The target was a cupin domain-containing protein from Paracoccaceae, with the sequence: MPTATAVDAATLPDERWDDPARGTIRFRTLFSAPQTDSDQLTCGVAMMAEGDTFPLHSHPQAEVYFGLEGEGEVMVDGMPHRLAPGVALYIPGGAVHGVPVARAPLRWFYCFAADSFADIRYSFLFETDPRQ

The starting design was a 93-residue minibinder, with the sequence: GEEEVEFLREALKVNIALIFKMIKAIPILADEYEEAVEAAEAAGGSSSGSEAKKEAENKKSALESMIIALEAQKKQTKALKEKYLKAEAEVAQ

In silico complex, binder last:
Amino acid sequence: MPTATAVDAATLPDERWDDPARGTIRFRTLFSAPQTDSDQLTCGVAMMAEGDTFPLHSHPQAEVYFGLEGEGEVMVDGMPHRLAPGVALYIPGGAVHGVPVARAPLRWFYCFAADSFADIRYSFLFETDPRQ
Amino acid sequence: GEEEVEFLREALKVNIALIFKMIKAIPILADEYEEAVEAAEAAGGSSSGSEAKKEAENKKSALESMIIALEAQKKQTKALKEKYLKAEAEVAQ
């Protein structure tokens, strides 16, 4: 049974996609089993500098973005949705979303209803991956 | 093989459909921006005018973000089309 724990994002290293075609976005994983003694929630902080990319993609899990710093737009199913400090954005499971090119710095908290990041199968629109 | 061609064709259809949806939304976003600008001009320099000006800036940002996202999507779709055509040609040989 998981127990309460706290993580300071400032102490974590920046992570990025192994495949640079998936973008230049950086993130810091706050909770994801088994790296943390947690379940049911996977979350972290995403960071994009001006000019960074996060191409359009989908995954079965619904996701929440909560704006921490900066103002910009997240594309969801072909429409722009504003993200700014204090703004919460609900992204339905299966929705195509991303921040193709950041026009200014952005930081946001993200959360999935999943035990682990490894459980989240990303499908980027540019990839030739089978539709699984 | 033929399996790869089929996956690429379906992926290409999805990407193209998204492009058309985005293109159709641009004039709507542009109209929303123009309306917000008119409202900000009508409200003037008061505190209510400051709120209207921020709304106009938000609408402008949404339009600009859509244009940038569309260009990125077009670039990706072009690359996907090239993969599809190569795969199709190999099956035809």
């Amino acid at each position: 049974m998981p127990t309460a724990t706290a993580v300071d994002a400032a102490t974590l290293p920046d992570e990025r996609w192994d495949d640079p075609a998936r973008g230049t976005i950086r993130f810091r994983t706050l909770f994801s089993a088994p790296q943390t003694d947690s379940d049911q929630l996977t979350c972290g902080v995403a960071m994009m500098a001006e000019g960074d990319t996060f191409p359009l993609h989908s995954h079965p899990q619904a996701e929440v973005y909560f704006g921490l710093e900066g103002e910009g737009e997240v594309m969801v199913d072909g429409m722009p949705h504003r993200l700014a400090p204090g703004v919460a954005l609900y992204i339905p499971g299966g929705a195509v979303h991303g921040v193709p090119v950041a026009r200014a710095p952005l930081r946001w908290f993200y959360c999935f209803a999943a035990d682990s990041f490894a459980d989240i199968r990303y499908s980027f629109l540019f990839e030739t991956d089978p539709r699984q | 093989g033929e399996e790869e061609v089929e996956f690429l064709r379906e992926a290409l259809k999805v990407n193209i459909a998204l492009i058309f949806k985005m293109i159709k939304a641009i004039p709507i976003l542009a109209d929303e921006y123009e309306e917000a600008v008119e409202a900000a001009e009508a409200a003037g320099g008061s505190s209510s005018g400051s709120e209207a000006k921020k709304e106009a800036e938000n609408k402008k940002s949404a339009l600009e973000s859509m244009i940038i996202a569309l260009e990125a999507q077009k670039k990706q779709t072009k690359a996907l089309k090239e993969k599809y055509l190569k795969a199709e040609a190999e099956v035809a040989q």

Two binder helices lay across a site made of strands and loops. At its centre, target residues M75, G78, M79 and P80 formed a largely nonpolar patch. To one side, helix 2 met the target's charged E71, E73, R82 and R103. To the other, the early part of helix 1 met a target loop running from S123 to P130. All structures and outcomes described here were computed, and statements about binding express the quality of a modelled interface, untested by experiment. Each step was compared with the baseline, the best design up to that point.

## Step 1: N15Y

In helix 1, binder N15, which hydrogen-bonded to the backbone of target L125, was changed to tyrosine. Computed binding went down sharply, and the variant could not be placed on the target with confidence. A bulky ring probably could not reproduce the bond made by the short amide.

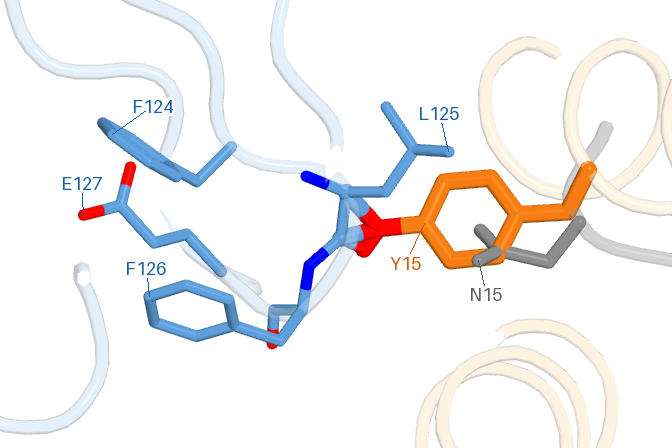
N15Y beside target F124, L125, F126 and E127, with the old side chain in gray, the new one in orange and the target residues in blue. Dashes in these pictures mark polar contacts in a single prediction; the text goes by what most predictions agree on, which may be fewer bonds.

## Step 2: L29R

Further along helix 1, arginine replaced L29, which rested against target P80. The variant scored far below the baseline, and no reliable complex emerged. A long, charged side chain was presumably a poor partner for the nonpolar proline ring.

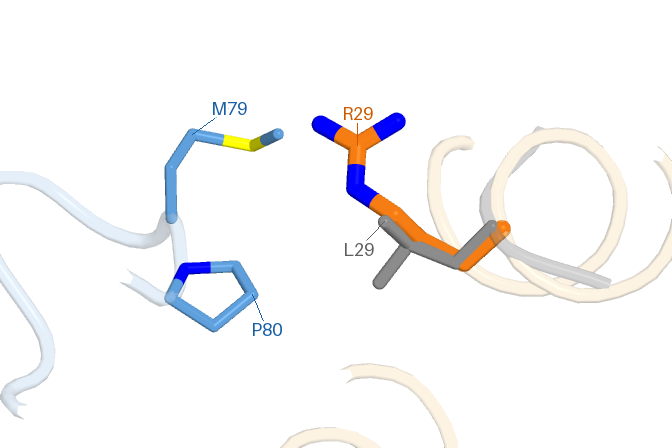
L29R, laid onto the earlier design's pose, with target M79 and P80.

## Step 3: M22F and E64S

This step edited both helices: binder M22 lay against target G78, and binder E64 formed a salt bridge with target R103. Together the edits sent computed binding far down and left the binder's position uncertain. Crowding by the rigid ring, loss of the charge pair, or both could have been responsible.

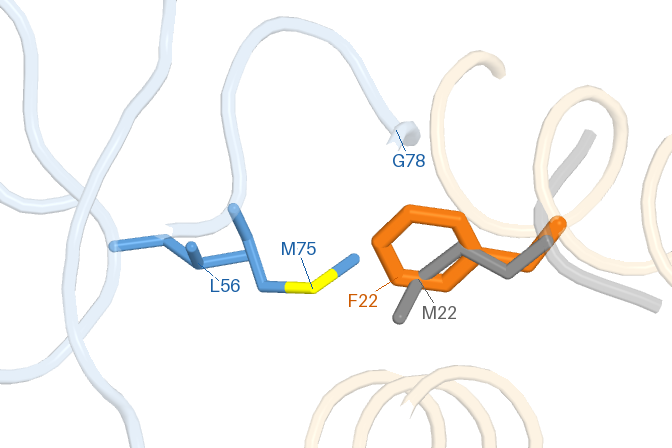
M22F with target L56, M75 and G78.

## Step 4: A25N

Binder A25, a helix 1 residue touching target M79, became asparagine. Computed binding went up, and A25N was carried forward. N25 kept the M79 contact and added a hydrogen bond to the backbone of target G78. That bond probably outweighed the losses elsewhere: binder K21 no longer bonded to the backbone of target D77, and binder M66 lost touch with M79.

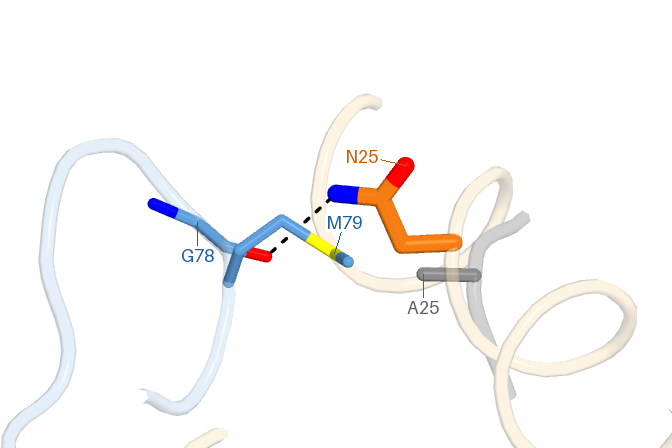
A25N with target G78 and M79.

## Step 5: N15R

In the new baseline, binder N15 both packed against target L125 and bonded to its backbone. Arginine at this position scored far below the baseline, with no dependable placement. Since arginine can also donate hydrogen bonds, this result and that of tyrosine suggested that the size and reach of asparagine mattered.

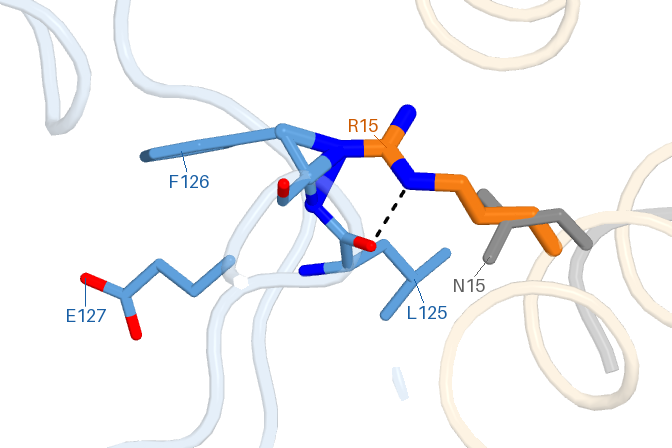
N15R with target L125, F126 and E127.

## Step 6: E64N

Binder E64, the salt-bridge partner of target R103, was next edited alone, to asparagine. Computed binding went down, and the edit was dropped. N64 only grazed R103; being shorter and neutral, it apparently gave up the charge pair while offering little in return.

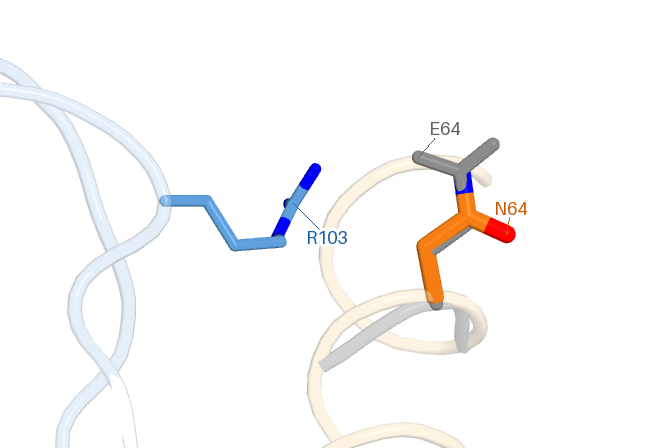
E64N with target R103.

## Step 7: S65R

Arginine replaced S65 in helix 2, where the serine had packed against target E73 and hydrogen-bonded to it and to target R103. The result fell far below the baseline, and no trustworthy complex was predicted. Although E73 offered an opposite charge, the large side chain probably lacked room and may have been repelled by R103.

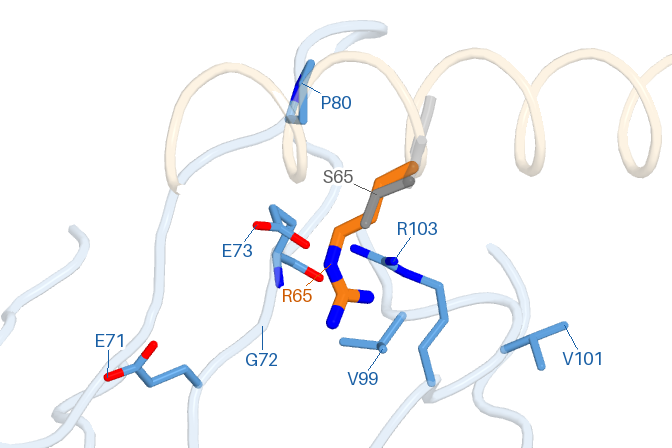
S65R, laid onto the earlier design's pose, with target residues including E73, P80, V101 and R103.

## Step 8: S61Y

One helical turn away, binder S61 was changed to tyrosine. Its hydroxyl had bonded to target E73 and R103, and its backbone to R103. Computed binding went down steeply, leaving the arrangement of the complex in doubt. Tyrosine holds its hydroxyl much further out, and its ring probably did not fit this close polar network.

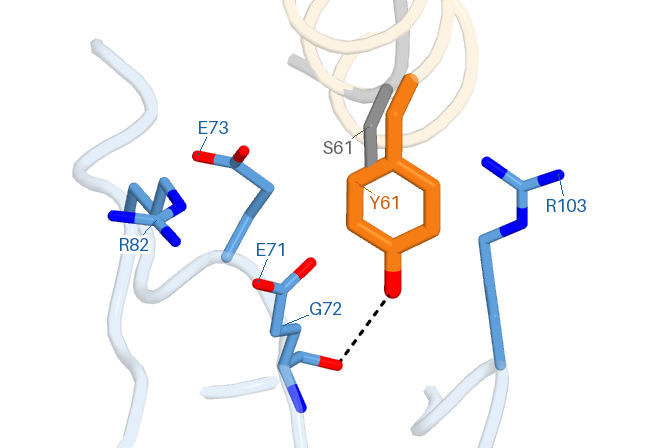
S61Y with target E71, G72, E73, R82 and R103.

## Step 9: M66L

Leucine took the place of M66, a helix 2 residue lying against target M75. This variant scored above the baseline and replaced it. L66 touched target P80 as well as M75, while binder L18 gained contact with target D77 and binder L29 with target M79. Binder S65 lost its hydrogen bonds, and binder I68 its contact with target V101. The branched side chain may have seated the helices more snugly on the central patch.

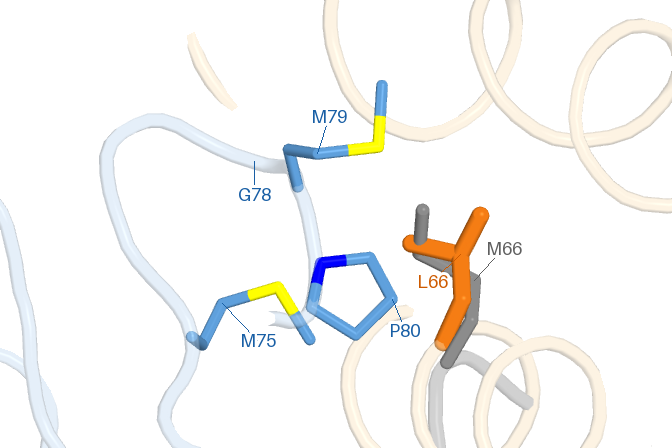
M66L with target M75, G78, M79 and P80.

## Step 10: N58D

In helix 2, N58, which touched and hydrogen-bonded to target R82, became aspartate. Computed binding was essentially unchanged, so N58 stayed. D58 kept the packing and formed a salt bridge with R82, but it also sat near the negative target E71. Attraction and repulsion may have cancelled.

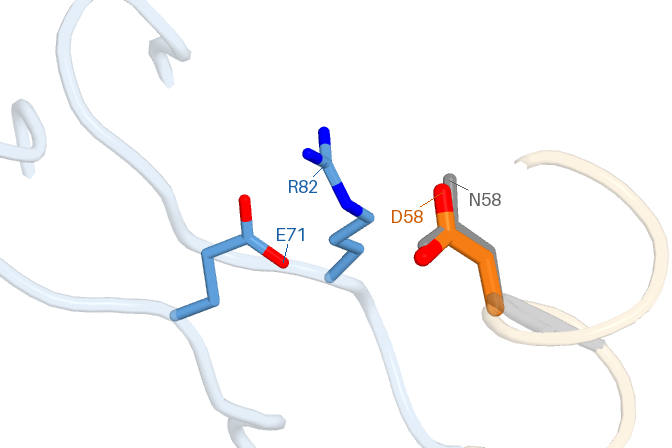
N58D with target E71 and R82.

## Step 11: L18K

Binder L18 in helix 1, now resting against target D77, was changed to lysine. The variant scored far below the baseline and could not be confidently positioned. Despite the nearby acid, this position probably needed nonpolar packing, and partly burying a charge there may have been costly.

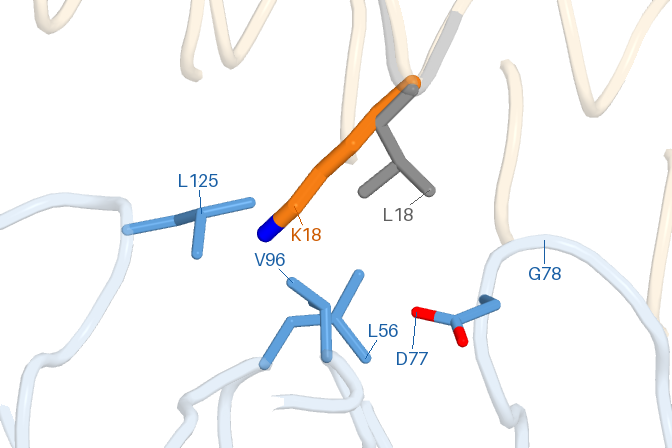
L18K, laid onto the earlier design's pose, with target L56, D77, G78, V96 and L125.

## Step 12: F7E

Near the start of helix 1, glutamate replaced F7, whose ring lay along target T128, D129 and P130. The variant scored about level with the baseline and was not kept. E7 merely brushed T128, while binder L18 lost its contact with target D77 and binder K83 its packing against T128. The contacts did not explain why these losses cost so little.

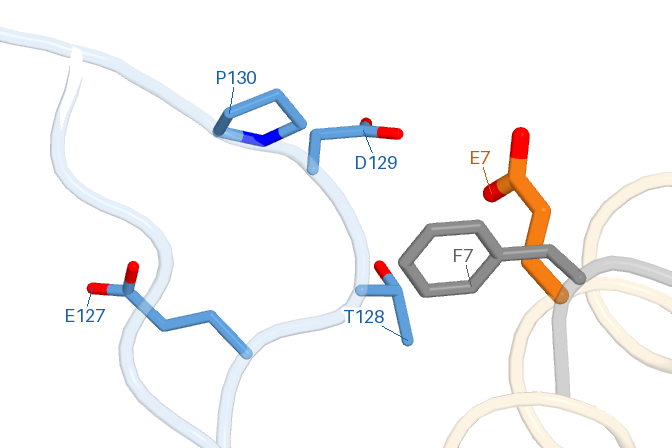
F7E with target E127, T128, D129 and P130.

## Step 13: A11K and K83V

Both edits faced the target loop. A11 in helix 1 had no consistent contact, whereas K83 in helix 2 touched and hydrogen-bonded to target T128. Computed binding went up, and both edits entered the baseline.

K11 hydrogen-bonded to target S123 and the backbone of F124, lay against L125 and E127, and formed a salt bridge with E127. V83 still touched T128, without the hydrogen bond, and binder V14 gained contact with L125. The reach of the lysine offered a plausible explanation, but neither edit was tested alone.

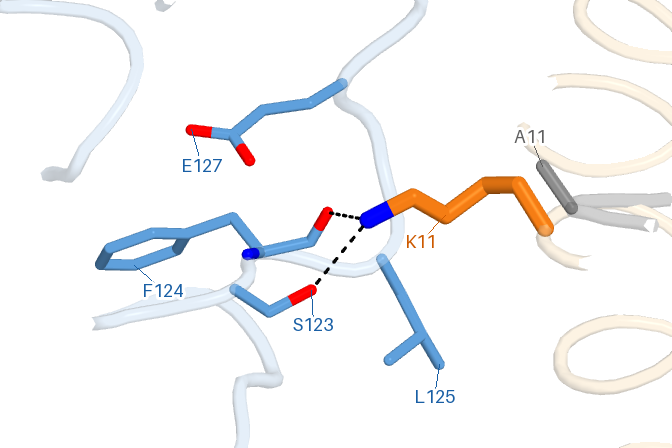
A11K with target S123, F124, L125 and E127.

## Step 14: E64W

Binder E64, still paired with target R103, was changed to tryptophan. Computed binding held roughly steady, and the baseline stood. W64 packed against R103, while binder K11 lost its packing and salt bridge with target E127. Contact between the broad ring and the arginine may have supplied the compensation that asparagine could not.

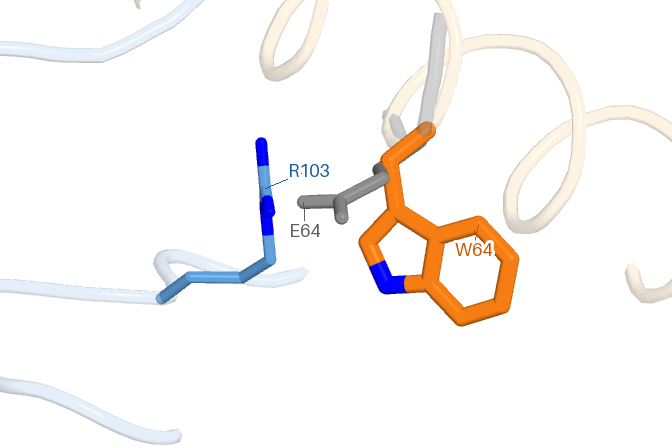
E64W with target R103.

## Step 15: K21Y and L80H

These edits changed two marginal contacts: K21 in helix 1 skimmed target D77 and G78, and binder L80 in helix 2 skimmed target L125, E127 and T128. The pair scored below the baseline and was set aside. Y21 remained marginal and H80 packed against T128, but binder K11 lost its bond to target S123 and its packing against E127. Disturbance of K11 may have caused the decline, which could not be assigned to either edit.

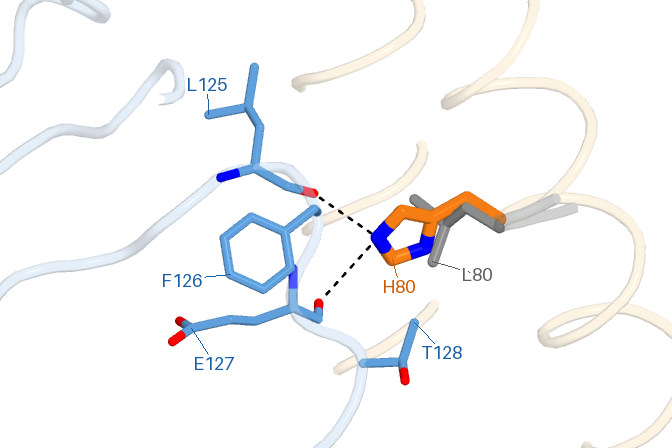
L80H with target L125, F126, E127 and T128.

## Step 16: A62V and E64I

In helix 2, valine replaced A62, which touched target P80, and isoleucine replaced E64, the partner of target R103. There was no clear change in computed binding, and neither edit was retained. V62 reached target E73 as well as P80, I64 lay against R103, and binder K11 again lost its hold on target E127. Added packing may have balanced the lost salt bridges.

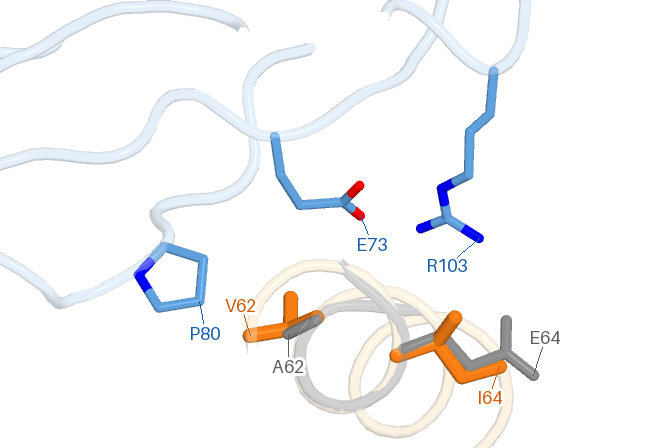
A62V and E64I with target E73, P80 and R103.

## The final design and the target's preferences

The best design carried A11K, A25N, M66L and K83V. It scored far above the start, and its interface was predicted with confidence.

Its sequence was: GEEEVEFLREKLKVNIALIFKMIKNIPILADEYEEAVEAAEAAGGSSSGSEAKKEAENKKSALESLIIALEAQKKQTKALKEVYLKAEAEVAQ

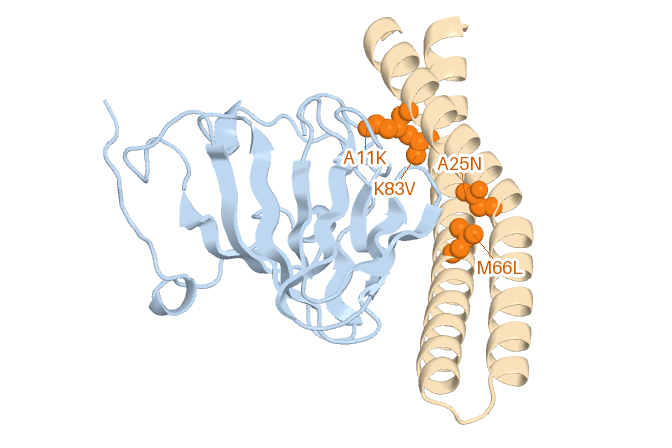
The whole final complex, with the target in pale blue, the binder in pale orange and the side chains that differ from the start as orange spheres.

On and around the central patch, the predictions favored nonpolar binder side chains: leucine at positions 18, 29 and 66, with methionine retained at 22. They also favored asparagine where it could bond to the target backbone, at 15 for L125 and at 25 for G78. Along the loop, binder K11 and V83 were favored as a pair, while F7 proved replaceable.

Facing the charged cluster, the predictions favored keeping the small serines at binder positions 61 and 65. Position 58 accepted asparagine or aspartate. Position 64 did best with a side chain that engaged target R103, by charge or by packing, and worse with a short neutral one. The changes most strongly disfavored on their own were a positive charge at 18 or 29 and a bulky side chain at 15, 61 or 65.